User: The target is a bacterial DUF3365 domain-containing protein: MRSLVLCTAMLAAGGALAQDIDALKLDTREQALPVLPKVVKMMQDTVADKGVAGAIPVCKEKAPALLKARAEELGWTMRRVSLKTRNPERGTPDAWETAQLTSFDLRAAAGEPATALEVGEVVTQADGKRLFRYMRAIPVGDVCLSCHGDPADIAPELKAELAKSYPQDRATGYAKGQIRGALSVERPL

The starting minibinder is: QEEEHDDMEEAQRMMDELFKRLMRQAREAAKDAKDDDDDDDDDVEELMKLIKLFAALFEELFFN

Modelled complex:
């Protein structure tokens, strides 16, 4: 009778662990992602109120503050990472993040929708504490393509100046359906 | 499930719409400057400033 109870408990624990991974991904996604449209709404409203020039300093302060505030409310670390960062002091992926970004690129090239790419993993630290690491792909949008490929609305002289100003960046290397980077989350368990 | 796709797609759609509006404003400013013969190079520089400033906003939202 004691051995039967122990076997039942072990089976239940195994099943709960598998469900915990899927539940952690869902919960993490549902709590983290809604901040993104809120940041864009703030940017839209600020541009409407102050124009582009006036909005730049306001949005540069408020956009990271909104993300940071959500991360602090949750007790999580939230950052954006990319294989093609412009500011290496920010957004540089670690080894695990690099592997996931590379995997996202391969999965997108194989036809998986870039808007749905995500991954989650439980990591046990040296001190025995457990973290849940989560990444959600950020797809290439029309912003990047519009700098490149809106010829009906952009004079050829402007296109030439964009290529001169950004020779290594958005003028090359991106197409719709590709990945710009990812939201990277760490949460304590 | 539908909601988490909507949040990322919603943010992307909203940002793309904002950028399209800014580019339209820049194009209209370039047309006005062509009607003033003295400012062709300055008008291109102003358009480039607008696009660079918007690119900086985009970088803050999605990459840092």
């Amino acid at each position: 009778m004691r051995s039967l109870v122990l076997c039942t408990a072990m089976l239940a624990a195994g099943g709960a662990l598998a469900q915990d991974i899927d539940a952690l991904k869902l919960d993490t996604r549902e709590q983290a992602l809604p901040v993104l449209p809120k940041v864009v709404k703030m940017m839209q409203d600020t541009v409407a109120d102050k124009g582009v020039a006036g909005a730049i300093p306001v949005c540069k302060e408020k956009a990271p503050a909104l993300l940071k505030a959500r991360a602090e409310e949750l007790g999580w670390t939230m950052r954006r990472v990319s294989l093609k960062t412009r500011n290496p002091e920010r957004g540089t992926p670690d080894a695990w993040e690099t592997a996931q970004l590379t995997s996202f690129d391969l999965r997108a090239a194989a036809g998986e929708p870039a808007t749905a790419l995500e991954v989650g993993e439980v990591v046990t630290q040296a001190d025995g504490k457990r973290l849940f690491r989560y990444m959600r792909a950020i797809p290439v949008g029309d912003v990047c393509l519009s700098c490149h490929g809106d010829p009906a609305d952009i004079a050829p002289e402007l296109k030439a100046e964009l290529a001169k100003s950004y020779p290594q960046d958005r003028a090359t290397g991106y197409a719709k359906g590709q990945i710009r980077g990812a939201l990277s989350v760490e949460r304590p368990l | 499930q539908e909601e988490e796709h909507d949040d990322m797609e919603e943010a992307q759609r909203m940002m793309d719409e904002l950028f399209k509006r800014l580019m339209r404003q820049a194009r209209e400013a370039a047309k006005d400057a062509k009607d003033d013969d003295d400012d062709d190079d300055d008008d291109v520089e102003e358009l480039m400033k607008l696009i660079k400033l918007f690119a900086a906003l985009f970088e803050e939202l999605f990459f840092n």

Expert: All structures and effects discussed here are computed predictions of the binding interface, not measurements.

User: Should the binder's L61→R variant be considered a downgrade from the starting sequence?

Expert: Yes, a predicted downgrade. L61, in the binder's second helix, makes a backbone hydrogen bond to target R80. Arginine loses it and lies against target K60 and P64, close to R90. Crowding a positive charge beside K60 and R90 probably costs more than the new packing returns.

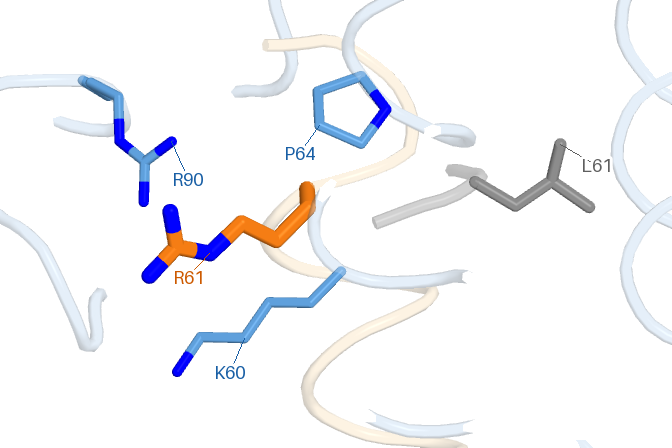
L61→R near target K60, P64 and R90, with the old side chain overlaid in gray, the new one orange and target residues blue. Dashes in these pictures mark polar contacts in a single prediction; the text goes by what most predictions agree on, which may be fewer bonds.

User: Is E9→R/E10→D/F62→N/N64→Q likely to be harmful to binding?

Expert: Yes, it is predicted to be harmful. In the binder's first helix, position 9 loses its hydrogen bond to target T115, and position 10 leaves P37. At the binder's tail, position 62 loses its backbone bond to target R80, while position 64 remains loosely engaged. The cost cannot be assigned to any one substitution.

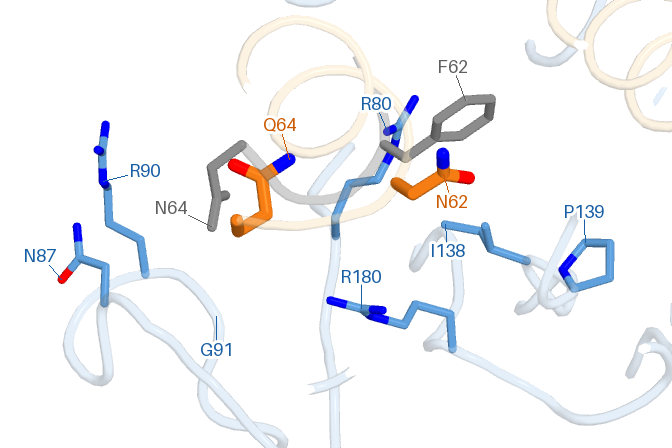
F62→N and N64→Q near target R80, N87, R90 and I138.

User: Does L61→V make this a better or a worse binder?

Expert: Neither; the prediction stays comparable. Valine keeps the backbone bond to target R80 and rests on A63 and P64, although binder K20 loses its salt bridge to target D142. A smaller hydrophobic residue seems acceptable where arginine is not. The starting sequence remains the parent sequence.

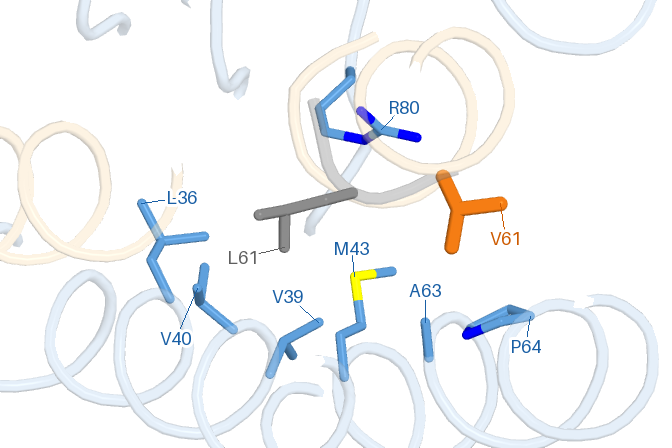
L61→V with target A63, P64 and R80.

User: Is binding to the target preserved in the L50→D variant?

Expert: Preserved and improved, in the prediction. Leucine touches target V52, whereas aspartate lies against A53. Further along the second helix, binder F54, A56 and L57 gain contacts with target A55, L162 and K60, respectively. Aspartate finds no charged partner, so the benefit may come from how the helix settles. This design becomes the parent sequence.

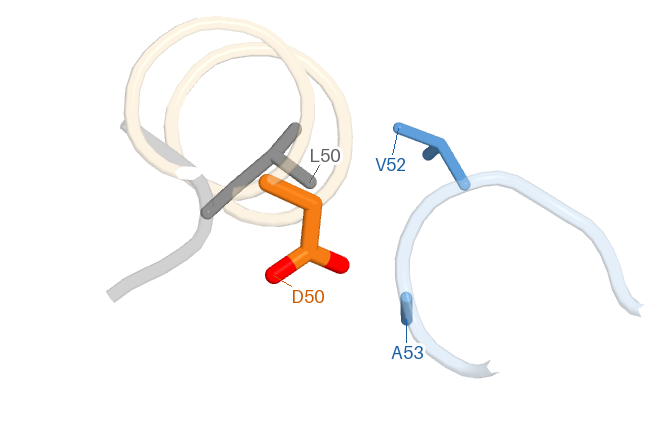
L50→D beside target V52 and A53.

User: Would the F19→H variant lose grip on the target?

Expert: Yes, its grip is expected to loosen. Phenylalanine, in the first helix, lies on target V143. Histidine keeps that contact and adds D142, but binder I51, A56 and L61 lose packing elsewhere. The local contacts do not clearly explain the decline, and F19 stays.

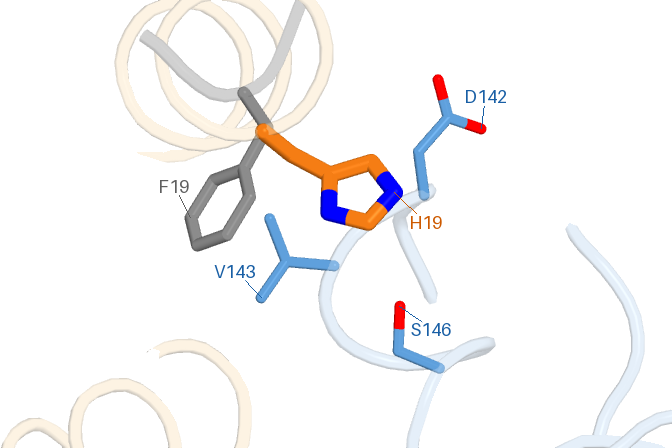
F19→H beside target D142, V143 and S146.

User: Is A56→D a downgrade from the parent sequence?

Expert: No, it is modelled as essentially a lateral move. Alanine touches target L162, while aspartate forms a salt bridge with R86 and a hydrogen bond to Y166. Meanwhile, binder E9 loses its hydrogen bond to target T115, and I51 leaves V52. The gains and losses may cancel, and the substitution is not kept.

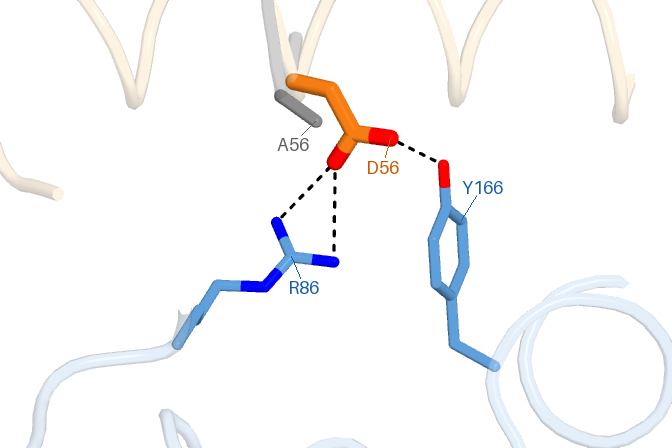
A56→D, with the old binder overlaid on the new pose, near target R86 and Y166.

User: Is E59→Q likely to hurt binding?

Expert: No, it is predicted to be neutral. Glutamate, late in the second helix, sits against target C144 and H148, which the uncharged glutamine only grazes. Neither that packing nor the charge seems essential in this design. The parent sequence keeps E59.

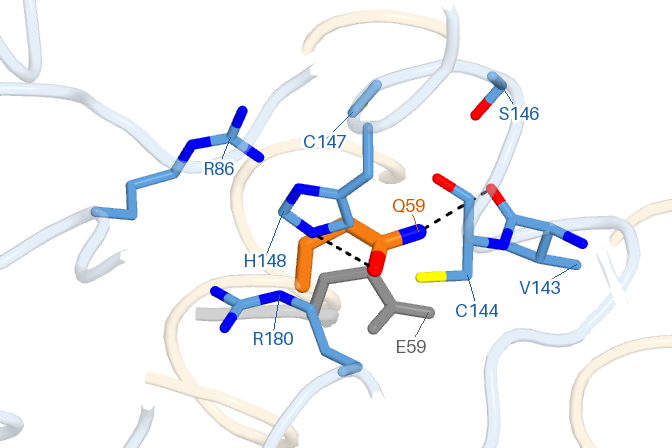
E59→Q near target R86, C144 and H148.

User: Could you assess whether F63→I gives a better or a worse binder?

Expert: Neither; computed binding stays comparable. Both side chains lie against target I138 and R180, which suggests that a branched hydrophobic residue covers this surface about as well as a ring. F63 stays.

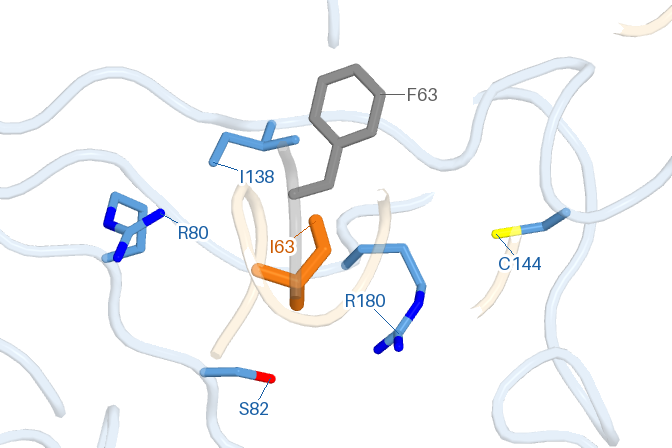
F63→I with target I138 and R180.

User: Is binding preserved with L18→Y?

Expert: No, predicted binding is reduced. Tyrosine meets the same target residues as leucine, Q44 and V47, but binder M14, one turn away, loses target K41, and L61 loses A63. The larger ring may disturb the helix's fit while finding no new partner. L18 is retained.

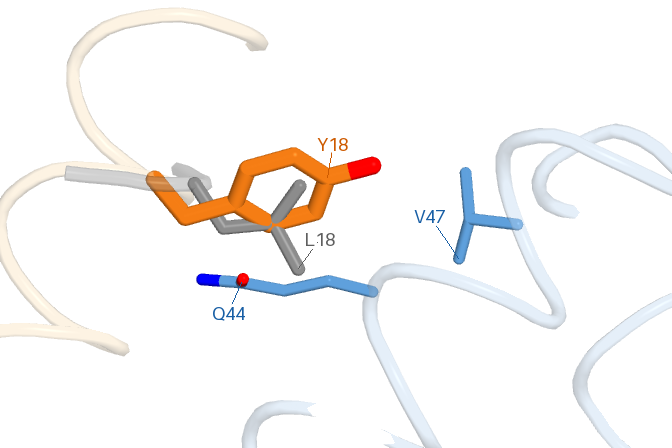
L18→Y against target Q44 and V47.

User: Would F63→Y loosen the binder's grip?

Expert: No, its grip is predicted to tighten. Tyrosine keeps the packing on target I138 and R180 and adds a hydrogen bond to the backbone of G141. Binder E60 also gains a hydrogen bond to target Y166. Since isoleucine offers similar packing without a gain, the hydroxyl is a plausible source of the benefit. This design is the new parent sequence.

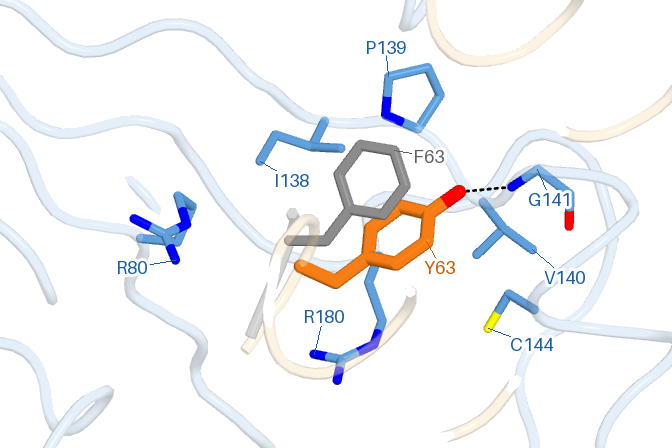
F63→Y with target I138, G141 and R180.

User: Should E60→Q be considered a downgrade?

Expert: Yes, a predicted downgrade. Glutamate forms a salt bridge with target R90 and a hydrogen bond to Y166. Glutamine makes neither and only skims R80 and R90. With the shape nearly unchanged, the missing negative charge is the likely cause, so E60 stays.

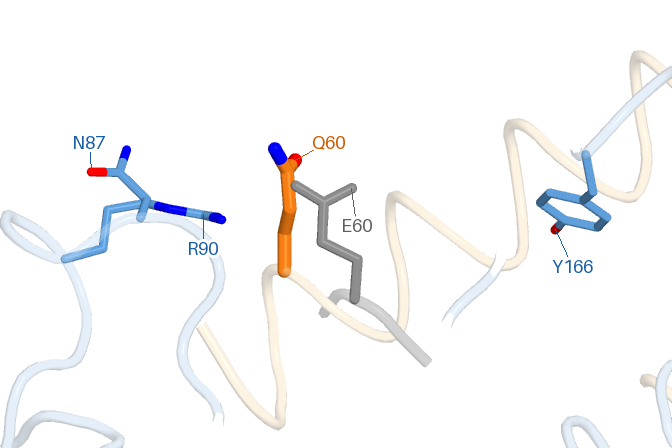
E60→Q near target N87, R90 and Y166.

User: Is E9→Q/D50→L/F58→L/N64→D likely to be harmful?

Expert: Yes, the models suggest harm. Binder Q9 touches target T115 without the former hydrogen bond, and L58 keeps target M43 but loses V143. Position 50 still touches target A53, though it gives up the aspartate that helped earlier. Binder D64 gains a salt bridge to target R180 and bonds to the backbone of R86 and N87, which apparently cannot offset the rest. The parent sequence is unchanged.

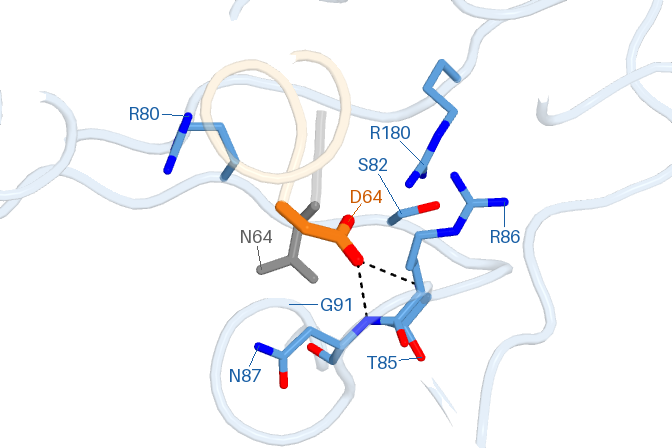
N64→D among target R80, R86, N87 and R180.

User: Does K49→R make the binder better or worse?

Expert: Neither; it is predicted to stay comparable. Lysine, in the second helix, pairs with target E157, and arginine pairs with E161 instead. One salt bridge replaces another, so either positive residue seems to suit this acidic patch. K49 stays.

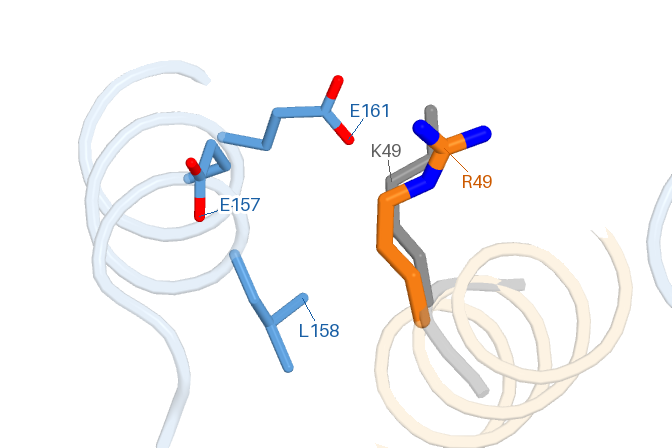
K49→R near target E157, L158 and E161.

User: Is binding preserved in E10→I/F54→W/A56→E/F62→D?

Expert: No, predicted binding is greatly reduced, and the binder shifts on the target. Binder I10 hardly reaches target P37, and E56 only brushes Y166. Binder W54 keeps most of phenylalanine's contacts, including target M43, V47 and I56. Binder D62 loses target L36 and puts a charge against the nonpolar I138. That mismatch and tryptophan's bulk are plausible causes, but neither is tested alone. The design is dropped.

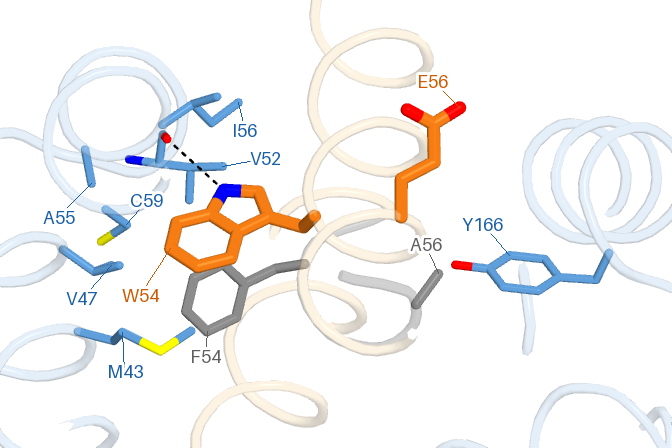
F54→W and A56→E with target M43, V47, I56, C59 and Y166.

User: Would D7→Y/E10→F/K49→F/Y63→D lose grip on the target?

Expert: Yes, its modelled grip loosens. The new rings at binder positions 7 and 10 touch the same target residues as before, around P37. Binder F49 trades the salt bridge with target E157 for packing, and D63 loses target I138, R180 and the bond to G141. Removing the tyrosine is a reasonable suspect, though the combination leaves that uncertain. None of these is kept.

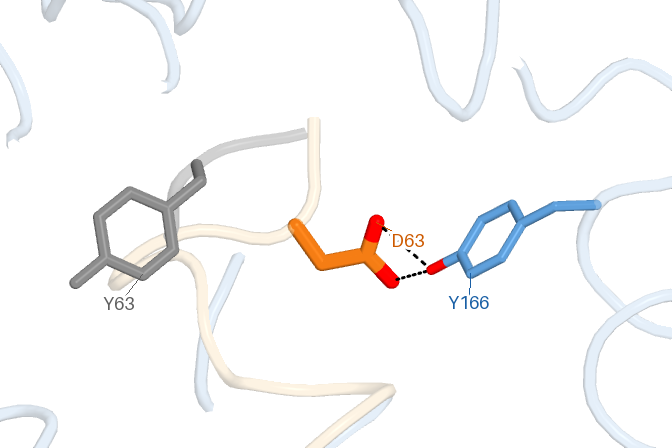
Y63→D, with the old binder overlaid on the new pose, shown with target Y166.

User: Is A11→M/F19→Y/L47→W/F62→R a downgrade from the parent sequence?

Expert: Yes, a large predicted downgrade, with no reliable placement of the binder, so the new contacts cannot be read. In the parent sequence, which stands, binder A11 sits on target L36 and P37, F19 on V143, and F62 on L36 and I138, while L47 hardly touches V52. Extra bulk at position 11 or charge at 62 could spoil the fit around target L36.

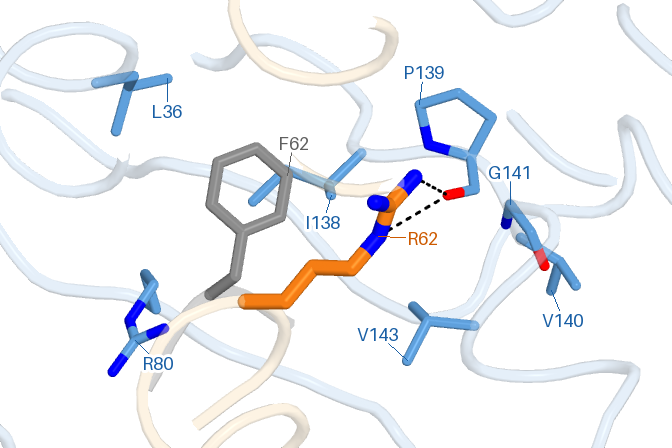
F62→R with target L36, R80 and I138.

User: Is M8→L/E10→K/F19→H/M48→R likely to harm binding?

Expert: No, it is predicted to be beneficial. Binder L8 keeps methionine's contacts with target L36 and I138 and adds L33 and R136. Binder K10 still touches target P37, H19 still touches V143, and position 48 has no lasting contact either way. Leucine's broader packing may help, but no substitution can take sole credit. F19→H is unfavorable alone, so it is either outweighed or behaves differently here. All four enter the parent sequence.

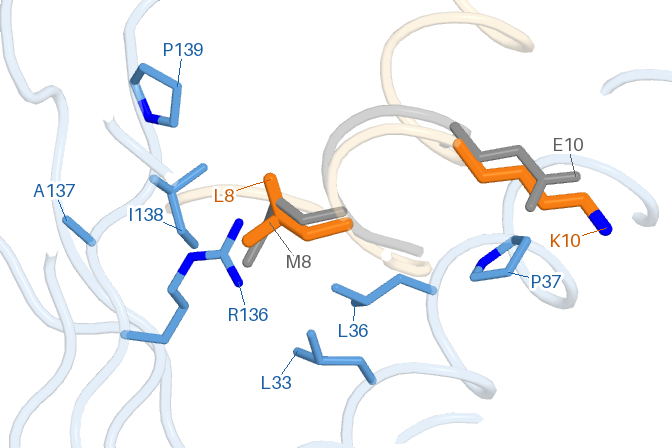
M8→L and E10→K with target L33, L36, P37, R136 and I138.

User: Does L8→E give a better or a worse binder?

Expert: A much worse one, by prediction, with no dependable bound arrangement. Leucine nestles against target L33, L36, R136 and I138. Glutamate would bring a charge into this mostly hydrophobic site, and the nearby R136 apparently cannot compensate. L8 stays.

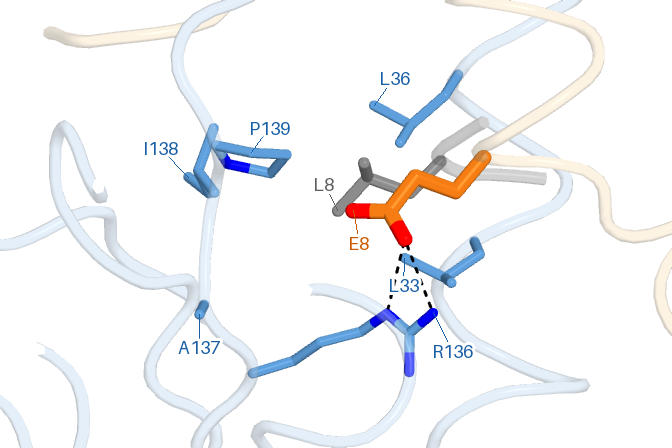
L8→E with target L33, L36, R136 and I138.

User: Which design comes out best overall?

Expert: The one carrying M8→L/E10→K/F19→H/M48→R/L50→D/F63→Y, which is predicted to bind far better than the start, with a confidently modelled interface: QEEEHDDLEKAQRMMDELHKRLMRQAREAAKDAKDDDDDDDDDVEELRKDIKLFAALFEELFYN

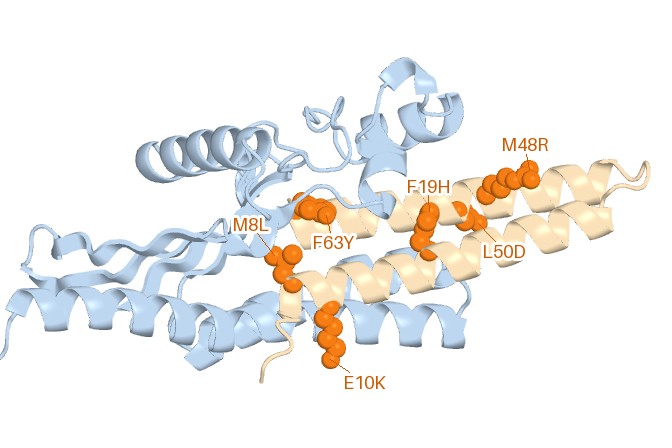
The final complex, with the target pale blue, the binder pale orange and side chains that differ from the start as orange spheres.

User: What does this target want from a binder?

Expert: The predictions favor hydrophobic packing from both helices, with polar groups where the target offers partners. Binder position 8 needs a hydrophobic side chain, such as leucine, against target L36 and I138, and position 18 prefers leucine to tyrosine. Binder A11, F54, F58 and F62 line the target surface from L36 to C59. Keeping them looks prudent, though they are changed only in combinations.

Near the binder's tail, the predictions favor glutamate at 60 for target R90 and Y166, leucine or valine at 61, and tyrosine at 63 against target I138 and R180, although its bond to G141 is not evident in the final model. Aspartate is preferred to leucine at binder position 50, while 49, 56 and 59 tolerate the single substitutions tried.

The things to avoid are a negative charge at binder position 8, a positive one at 61, loss of the charge at 60 and, less certainly, charged residues at 62 or 63. An added salt bridge does not by itself ensure better predicted binding.